The target is an RNA-binding S4 domain protein from Bacillaceae.

Target sequence: MSIFQHFREEERPFVEQVLSWKEEVSVMHQERRTDFLDPREQDIVRLIIGNDDELSYQFFGGADDSERKRAYLCPSYLVIEQSDFNLAYFSINYPAKFITLTHSDVLGSLMNIGLKREKFGDIMITQDDIQLVVASEIADFVKMNVEKIGKASIDLVPISLEQLKTPEEKWTEEGTTVSSMRLDVILSEIYNLSRAKVKPYIERGFVKVNWRVTDHVDFLVKEGDYISVRGHGRSKVLEQLGRTKKDKIRIRYARLL

Starting binder sequence: MRYSDDDLEDLLREMERLSREHGFDARDLRRRARSAEERRDARIYDGFLYFVKNNYDISDAIRLFLSFPDDVQERLIELFARAYRQARRERRR

The two are predicted to dock like this:
């Protein structure tokens, strides 16, 4: 059986990349530090590497609860240290009393300097502060070249890991039944939204599956998929557990509120 | 990797030398930019050149260059090649 039957077609390039990393480490005894990976990509790495006696790997993005993390893969005889992830951290100093900056404002300004999106980790916005995780190899360039976000003049202030504010994320797990694995059915059940409300959210591009906008109501959700809905949080489909007597599909899922 | 580390080192050292010796900057590129994309490319080139001039470690410059998407890398090399040819023509005057 092909390993690819557990992954979506659009994931194939990344799956092939992970297989290449595995060979590079296991056969050639090299070490690999990746760019920042989203949670689905992290899951793909875990699925492909598994419990290999010859390989060690860890993820780190600044906090245990970081969404975007670099992976470090190495032969099992090496010890992975936090410094192996090559992260740098900034606080964004700006006139917060007069100006509100959104995640989109910050990300847009960062993308204007031309670097790969994957060189940037999480952007953490609190009421008083905005913090940013980056690959350390781009840190000086980012500091030199990002002087404004929107119309606000800003200053990127290097901070230590200990100064990074780490929001505590709590996932809750639940079981339910659904009539089908269609995206609209899943969203209606998991988010407790009417079908009439769910359809516009999907069609307007407010729903992402595995960090990709998904605008078809009949998109088939699978075990392992992450789903986010603008304004309603994030979920993950954990398992499909077979059918009930009424021919509904039993699933387990996790929610992040 | 599309470029060897040795090739990138040679290129980046030549960019730094050209900038230092001839006073080259992105002025011509900004003047010739006719689209939003070309203006963005000129800003990227200017920021990268500023980084190269102000950092001593060529390995850091290589790591930064590789942090741009492949198409941006190609355009940076094309912009450098243009600047290099122009500097050579000006020296012959």
């Amino acid at each position: 059986m092909s390993i690819f039957q557990h992954f979506r077609e659009e994931e194939r390039p990344f799956v092939e990349q992970v297989l290449s990393w595995k060979e590079e480490v296991s056969v050639m005894h090299q070490e690999r530090r990746t760019d920042f990976l989203d949670p689905r990509e992290q899951d793909i790495v875990r699925l492909i590497i598994g419990n290999d006696d010859e390989l060690s790997y860890q993820f780190f993005g600044g906090a245990d609860d970081s969404e975007r993390k670099r992976a470090y893969l190495c032969p099992s005889y090496l010890v992975i240290e936090q410094s192996d992830f090559n992260l740098a951290y900034f606080s964004i100093n700006y006139p917060a009393k007069f100006i509100t900056l959104t995640h989109s404002d910050v990300l847009g300004s960062l993308m204007n300097i031309g670097l790969k999106r994957e060189k940037f980790g999480d952007i953490m916005i609190t009421q008083d502060d905005i913090q940013l995780v980056v690959a350390s190899e781009i840190a000086d360039f980012v500091k030199m070249n990002v002087e404004k976000i929107g119309k606000a003049s800003i200053d990127l202030v290097p901070i230590s890991l200990e100064q990074l504010k780490t929001p505590e994320e709590k996932w809750t797990e639940e079981g339910t039944t659904v009539s089908s694995m269609r995206l609209d059915v899943i969203l209606s059940e998991i988010y407790n939204l009417s079908r009439a409300k769910v359809k516009p959210y999907i069609e307007r591009g407010f729903v992402k599956v595995n960090w990709r906008v998904t605008d078809h109501v009949d998109f088939l959700v699978k075990e392992g998929d992450y789903i986010s809905v603008r304004g309603h949080g994030r979920s993950k489909v954990l398992e499909q557990l077979g059918r009930t007597k009424k021919d509904k599909i039993r699933i387990r899922y996790a929610r992040l509120l | 990797m599309r470029y060897s580390d040795d090739d990138l080192e040679d290129l980046l050292r030549e960019m730094e030398r050209l900038s230092r010796e001839h006073g080259f900057d992105a002025r011509d590129l900004r003047r010739r930019a006719r689209s939003a994309e070309e203006r963005r490319d000129a800003r990227i080139y200017d920021g990268f050149l500023y980084f190269v001039k102000n950092n001593y470690d060529i390995s850091d410059a290589i790591r930064l260059f590789l942090s741009f998407p492949d198409d941006v890398q190609e355009r940076l090399i094309e912009l450098f090649a243009r600047a290099y040819r122009q500097a050579r023509r000006e020296r012959r005057r």

All structures and binding effects here are computed, not measured.

## Trial 1

Q: Do tyrosine in place of Leu64 and isoleucine in place of Phe68 help or hurt the starting binder?

A: They are predicted to hurt badly, so the start remains the baseline, the best design so far. Leu64 (helix 4) rests against target Phe141, while Phe68, in the next loop, covers target Gly114, Leu115 and Phe141. The variant cannot be placed reliably, perhaps because this hydrophobic patch is sensitive to shape.

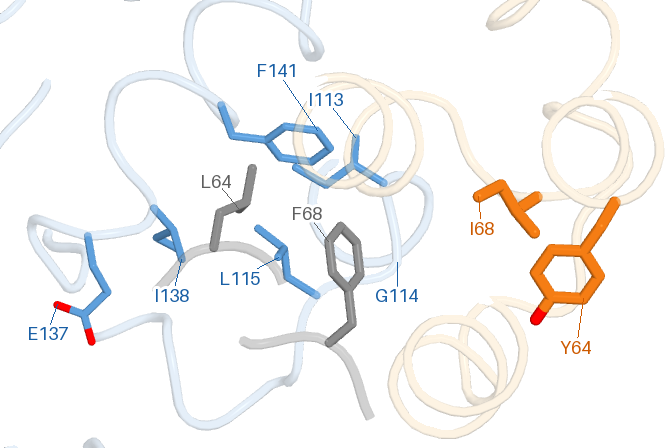
Tyr64 and Ile68 overlaid on the earlier pose near target Leu115 and Phe141, with old side chains gray, new ones orange and target residues blue. The close-ups each come from a single predicted structure, whose polar contacts are dashed; the description keeps to bonds found in a majority of the models.

## Trial 2

Q: With glutamate in place of Pro69 and tyrosine in place of Phe80, is the binder better, worse or the same?

A: Better, by prediction, and both changes enter the baseline. Loop residue Glu69 keeps proline's contact with target Lys116 and adds a backbone hydrogen bond to target Gly114, plausibly using the amide hydrogen that proline lacks. Position 80 (helix 5) makes no lasting target contact either way, though its contribution cannot be separated.

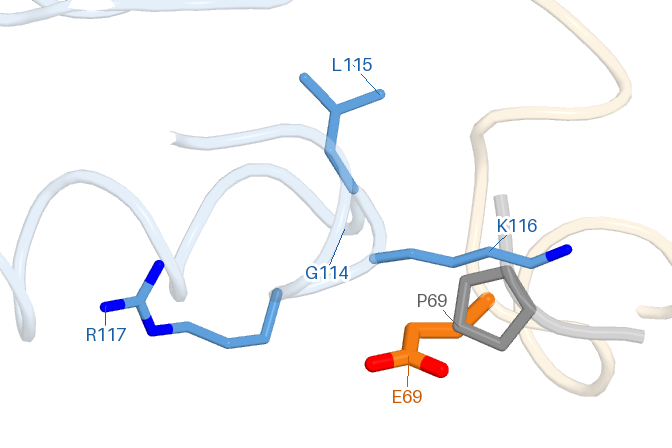
Glutamate in place of Pro69, beside target Gly114 and Lys116.

## Trial 3

Q: What is the binding outcome of tyrosine in place of Phe68?

A: Greatly impaired predicted binding. The loop's ring still meets target Gly114, Leu115 and Phe141, but binder Phe51 loses target Asp140 and binder Leu64 loses target Ile138. The added hydroxyl probably fits poorly in these nonpolar surroundings.

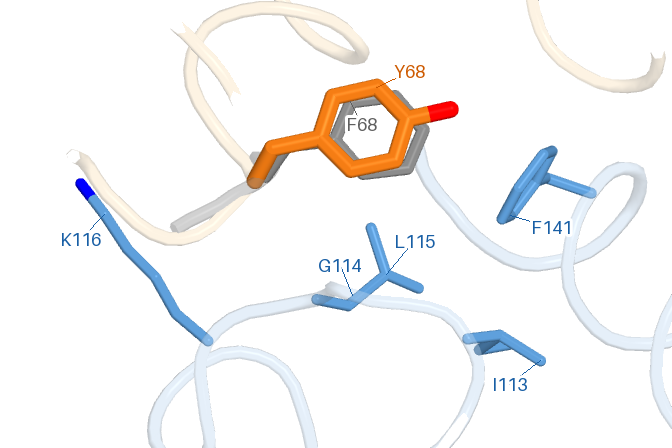
Tyrosine in place of Phe68, with target Gly114, Leu115 and Phe141.

## Trial 4

Q: Do alanine in place of Arg40 and aspartate in place of Ser67 help or hurt?

A: They hurt in the prediction. Ala40 (helix 3) gives up arginine's contact with target Asn112. Asp67 (helix 4) keeps the backbone hydrogen bond to target Lys116, forms a salt bridge with target Lys119 and reaches target Ile138, which binder Leu64 loses. It also approaches the negative target Glu137, so repulsion may offset the bridge.

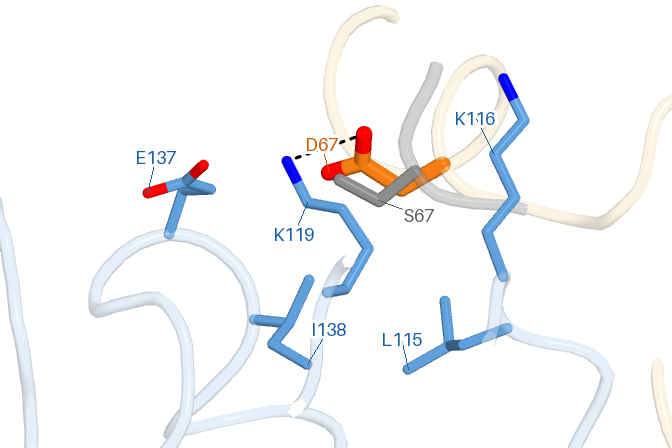
Aspartate in place of Ser67, among target Lys119, Glu137 and Ile138.

## Trial 5

Q: Is a binder with glutamate in place of both Tyr50 and Leu64 better, worse or the same?

A: Far worse, as modelled. Tyr50 (helix 3) lies against target Met144, and Leu64 against target Ile138 and Phe141. The variant finds no dependable binding position, probably because charges suit these hydrophobic partners poorly.

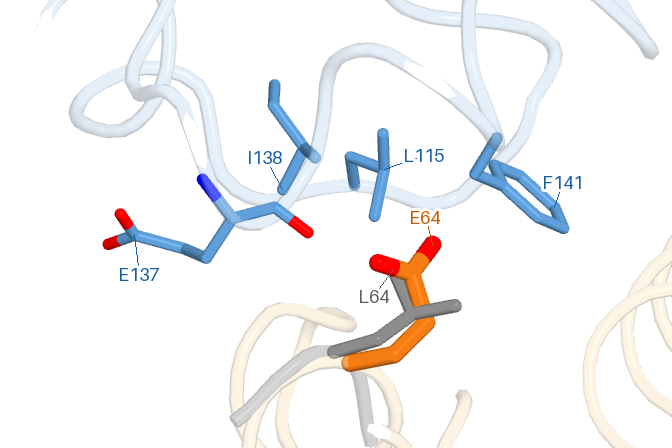
Glutamate in place of Leu64, near target Ile138 and Phe141.

## Trial 6

Q: How does binding respond to lysine in place of Phe68 and leucine in place of Glu69?

A: Predicted binding is severely impaired, and the binder's placement becomes uncertain. These loop residues normally span target Gly114, Leu115, Lys116 and Phe141. Leucine can still donate a backbone hydrogen bond, so the charge replacing the ring is the likelier cause, though neither change is isolated.

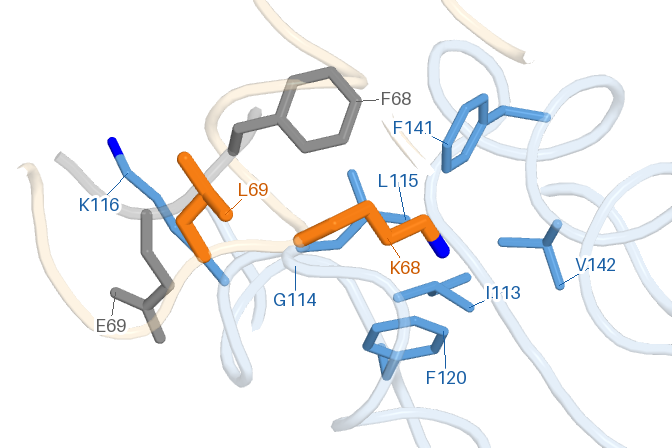
Lys68 and Leu69 overlaid on the earlier pose, near target Gly114, Lys116 and Phe141.

## Trial 7

Q: Do leucine in place of Gly47 and aspartate in place of Ser67 help or hurt?

A: They are expected to hurt greatly. Gly47 (helix 3) only grazes target Phe141 and Asn145, whereas leucine presses against both and may crowd them. Asp67 again pairs with target Lys119 while approaching target Glu137. Either change could be responsible.

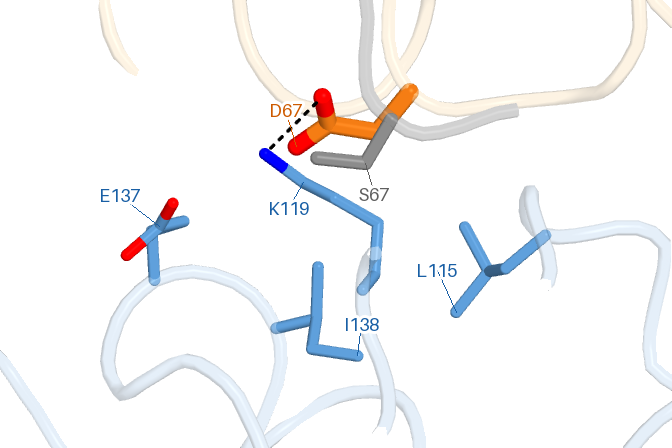
Aspartate in place of Ser67, with target Lys119 and Glu137.

## Trial 8

Q: With tryptophan in place of Phe68 and tyrosine in place of Gln73, is the binder better, worse or the same?

A: Much worse, by prediction, with no trustworthy arrangement on the target. Gln73 (helix 5) merely brushes target Lys116, while Phe68 is central. Tryptophan may be too large for the space beside target Leu115 and Phe141, although Tyr73 could contribute.

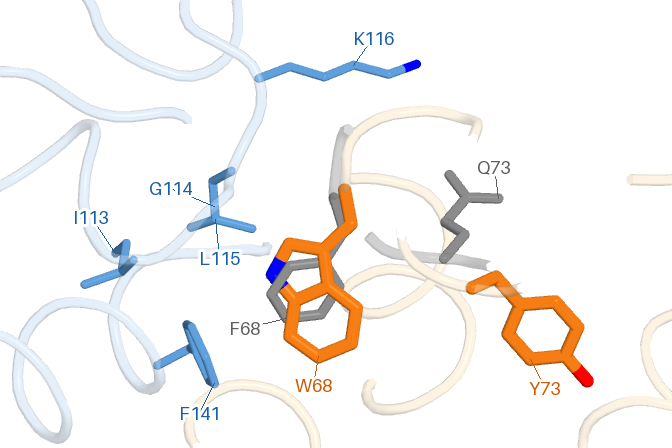
Trp68 and Tyr73, with target Leu115, Lys116 and Phe141.

## Trial 9

Q: What is the binding outcome of glutamate in place of Arg40 and alanine in place of Ile44?

A: Impaired predicted binding. On helix 3, Glu40 trades target Asn112 for target Ile113 and Gly114, hydrogen bonding to the latter's backbone. Ala44 loses target Ile113 and only skims target Phe141. Binder Phe51 gains Phe141 and binder Tyr56 bonds to target Asp140, but losing the larger side chains' contacts may matter more.

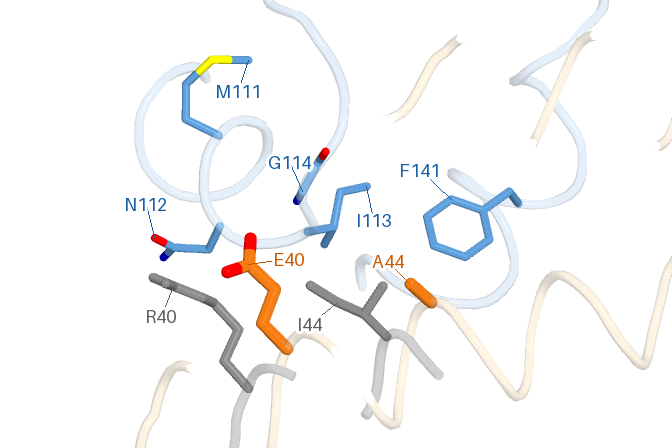
Glu40 and Ala44, near target Asn112, Ile113 and Gly114.

## Trial 10

Q: Do tryptophan in place of Ser67 and threonine in place of Val72 help or hurt?

A: They hurt heavily in the model, leaving the binding position unresolved. Ser67 sits close to target Lys116 and Lys119, where a bulky ring may not fit. Threonine also adds polarity where Val72 (helix 5) meets target Gly114.

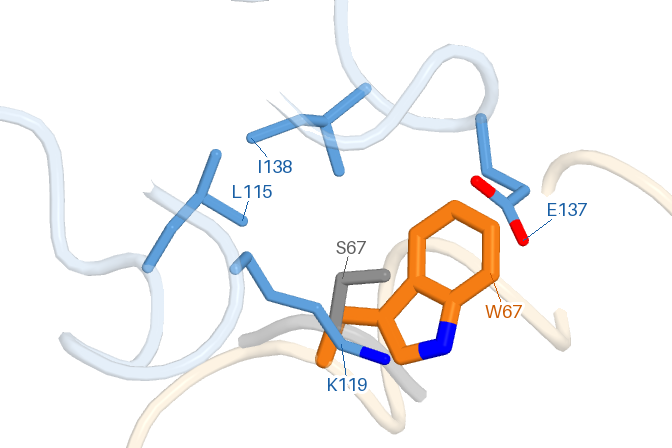
Tryptophan in place of Ser67, near target Lys119 and Ile138.

## Trial 11

Q: Is a binder with methionine in place of Phe68 and alanine in place of Arg82 better, worse or the same?

A: Worse, as computed. Met68 retains contact with target Gly114, Leu115 and Phe141, but a flexible chain may fill the space less well than a flat ring. Position 82 (helix 5) has no persistent target contact before or after, though an indirect effect is possible.

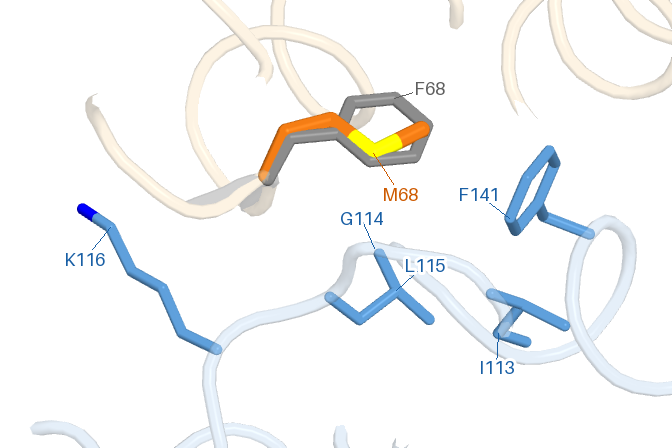
Methionine in place of Phe68, with target Gly114, Leu115 and Phe141.

## Trial 12

Q: How does binding respond to glutamate in place of Phe68?

A: Predicted binding is greatly impaired, with no credible docking position. This single change confirms the position's sensitivity. A carboxylate against target Leu115 and Phe141 would probably shed water without gaining a partner.

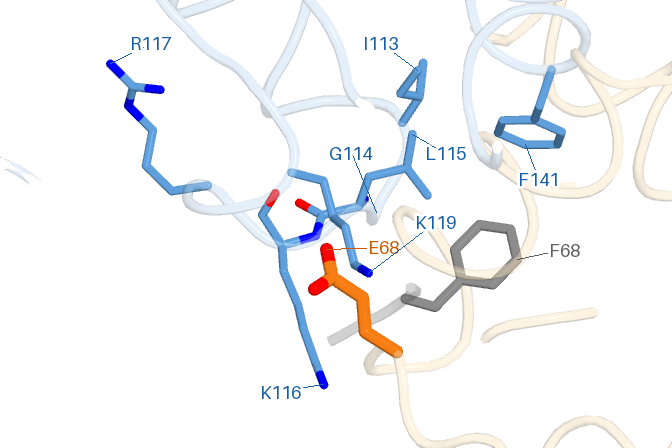
Glu68 overlaid on the earlier pose, near target Leu115 and Phe141.

## Trial 13

Q: Do arginine in place of Leu66 and aspartate in place of Phe68 help or hurt?

A: They are predicted to hurt badly, and the complex is poorly defined. Leu66 (helix 4) makes a backbone hydrogen bond to target Lys116, which arginine could in principle keep. Losing the ring to another acid is the likelier explanation.

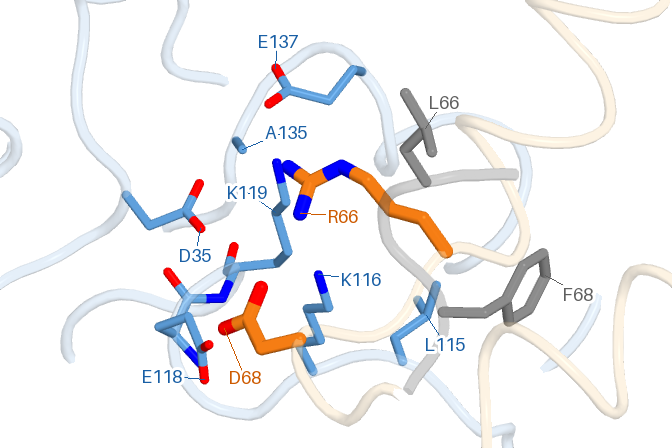
Arg66 and Asp68 overlaid on the earlier pose, near target Leu115 and Lys116.

## Trial 14

Q: With glutamate in place of Asp70, is the binder better, worse or the same?

A: About the same in the prediction, so the baseline stands. Asp70 (helix 5) has only a glancing contact with target Lys116 here, and glutamate makes no consistent one. The charge is preserved and little appears lost.

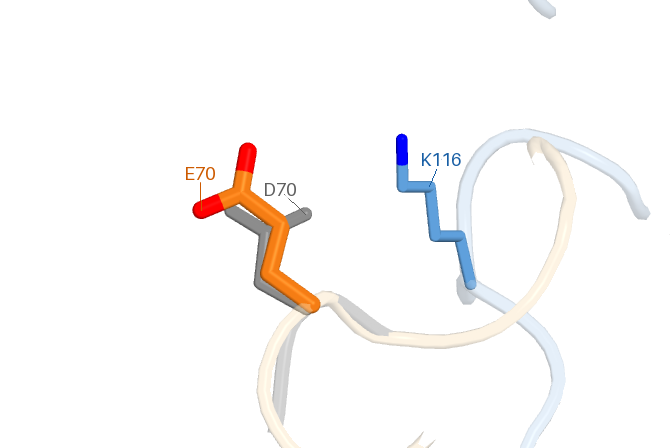
Glutamate in place of Asp70, with target Lys116.

## Trial 15

Q: What is the binding outcome of leucine in place of Phe48?

A: Improved predicted binding, and Leu48 joins the baseline. Both side chains only graze target Phe141 from helix 3. Binder Phe51 now reaches Phe141, and binder Tyr56 hydrogen bonds to target Asp140. The smaller residue may let the helix settle, but these contacts also appear in trial 9, so they are not a full explanation.

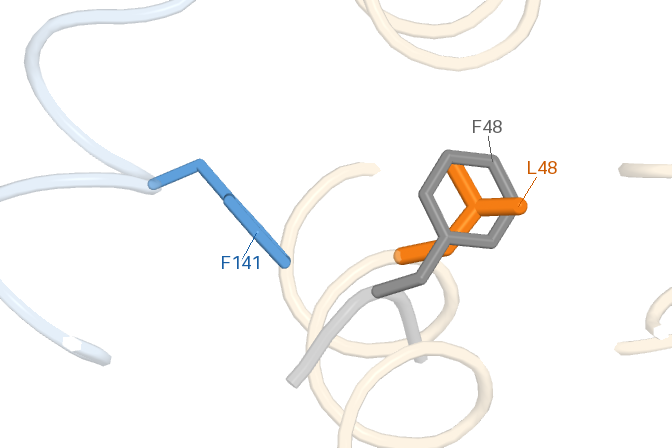
Leucine in place of Phe48, near target Phe141.

## Trial 16

Q: Does threonine in place of Ser67 help or hurt?

A: It is computed to hurt greatly. Thr67 keeps serine's contacts with target Lys116 and Lys119 and adds target Ile138. However, binder Leu64 loses Ile138, and binder Asp70 loses the salt bridge to Lys116 that it makes in the current baseline. Even one extra methyl group seems to disturb this close approach.

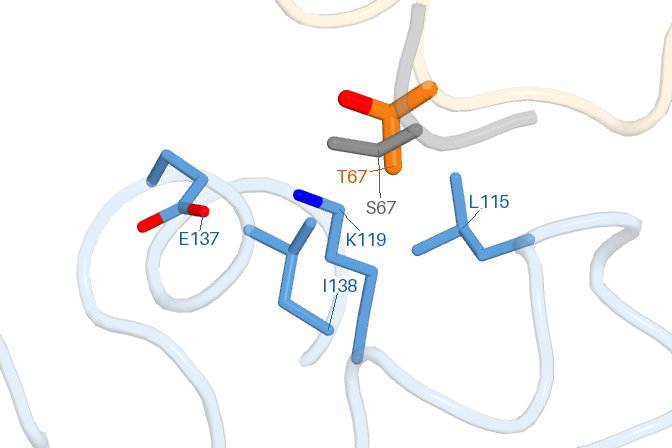
Threonine in place of Ser67, near target Lys119 and Ile138.

## Trial 17

Q: Is a binder with arginine in place of Asp6 and threonine in place of Tyr50 better, worse or the same?

A: Better, by prediction, and both changes are kept. Position 6 (helix 1) has no regular target contact either way. Thr50 weakens tyrosine's contact with target Met144, while binder Arg40 regains target Asn112. These contacts do not clearly explain the gain, and neither change can claim it alone.

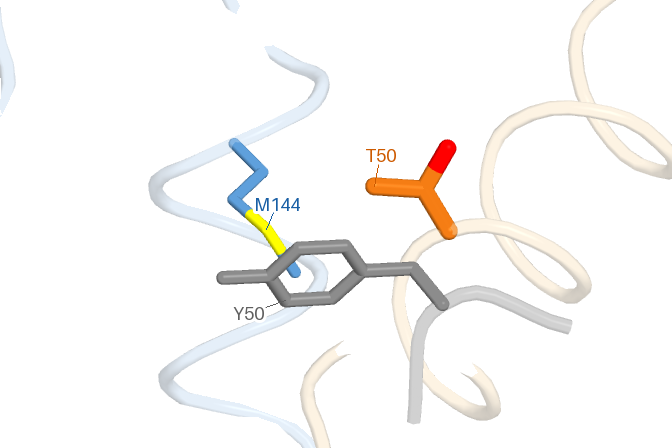
Threonine in place of Tyr50, near target Met144.

## What this target wants

The best design carries Arg6, Leu48, Thr50, Glu69 and Tyr80. It has a confidently modelled interface and is predicted to bind far better than the start.

Final sequence: MRYSDRDLEDLLREMERLSREHGFDARDLRRRARSAEERRDARIYDGLLTFVKNNYDISDAIRLFLSFEDDVQERLIELYARAYRQARRERRR

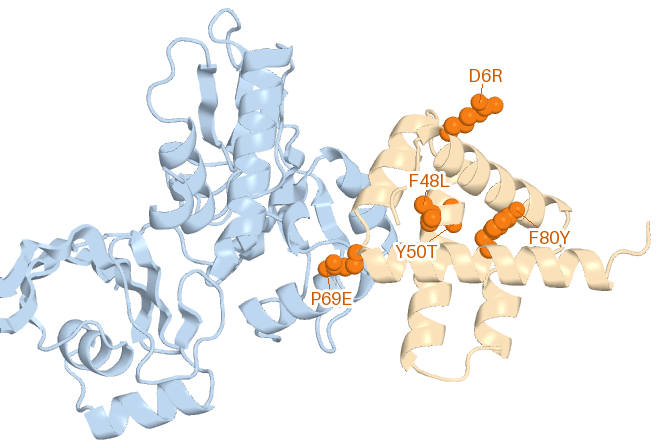
The final complex, with the target pale blue, the binder pale orange and side chains that differ from the start as orange spheres.

The predictions favor a hydrophobic center: binder Phe68 against target Gly114, Leu115 and Phe141, supported by Leu64 against Phe141. Along helix 3, the best design keeps nonpolar Ile44 and Phe51 on target Ile113 and Met144, and the long Arg40 on target Asn112. Leucine is preferred to phenylalanine at 48, and position 50 need not be aromatic.

They also favor close backbone pairing with the target's loop. Binder Leu66 and a small Ser67 hydrogen bond to target Lys116, and Glu69, replacing proline, bonds to target Gly114. Asp70 adds a salt bridge to Lys116.

The clearest things to avoid are replacing Phe68, even with tyrosine, and enlarging Ser67, even to threonine. Polar groups at 64, bulk at 47 and trimming 40 or 44 also look unfavorable, though these are tested only in pairs.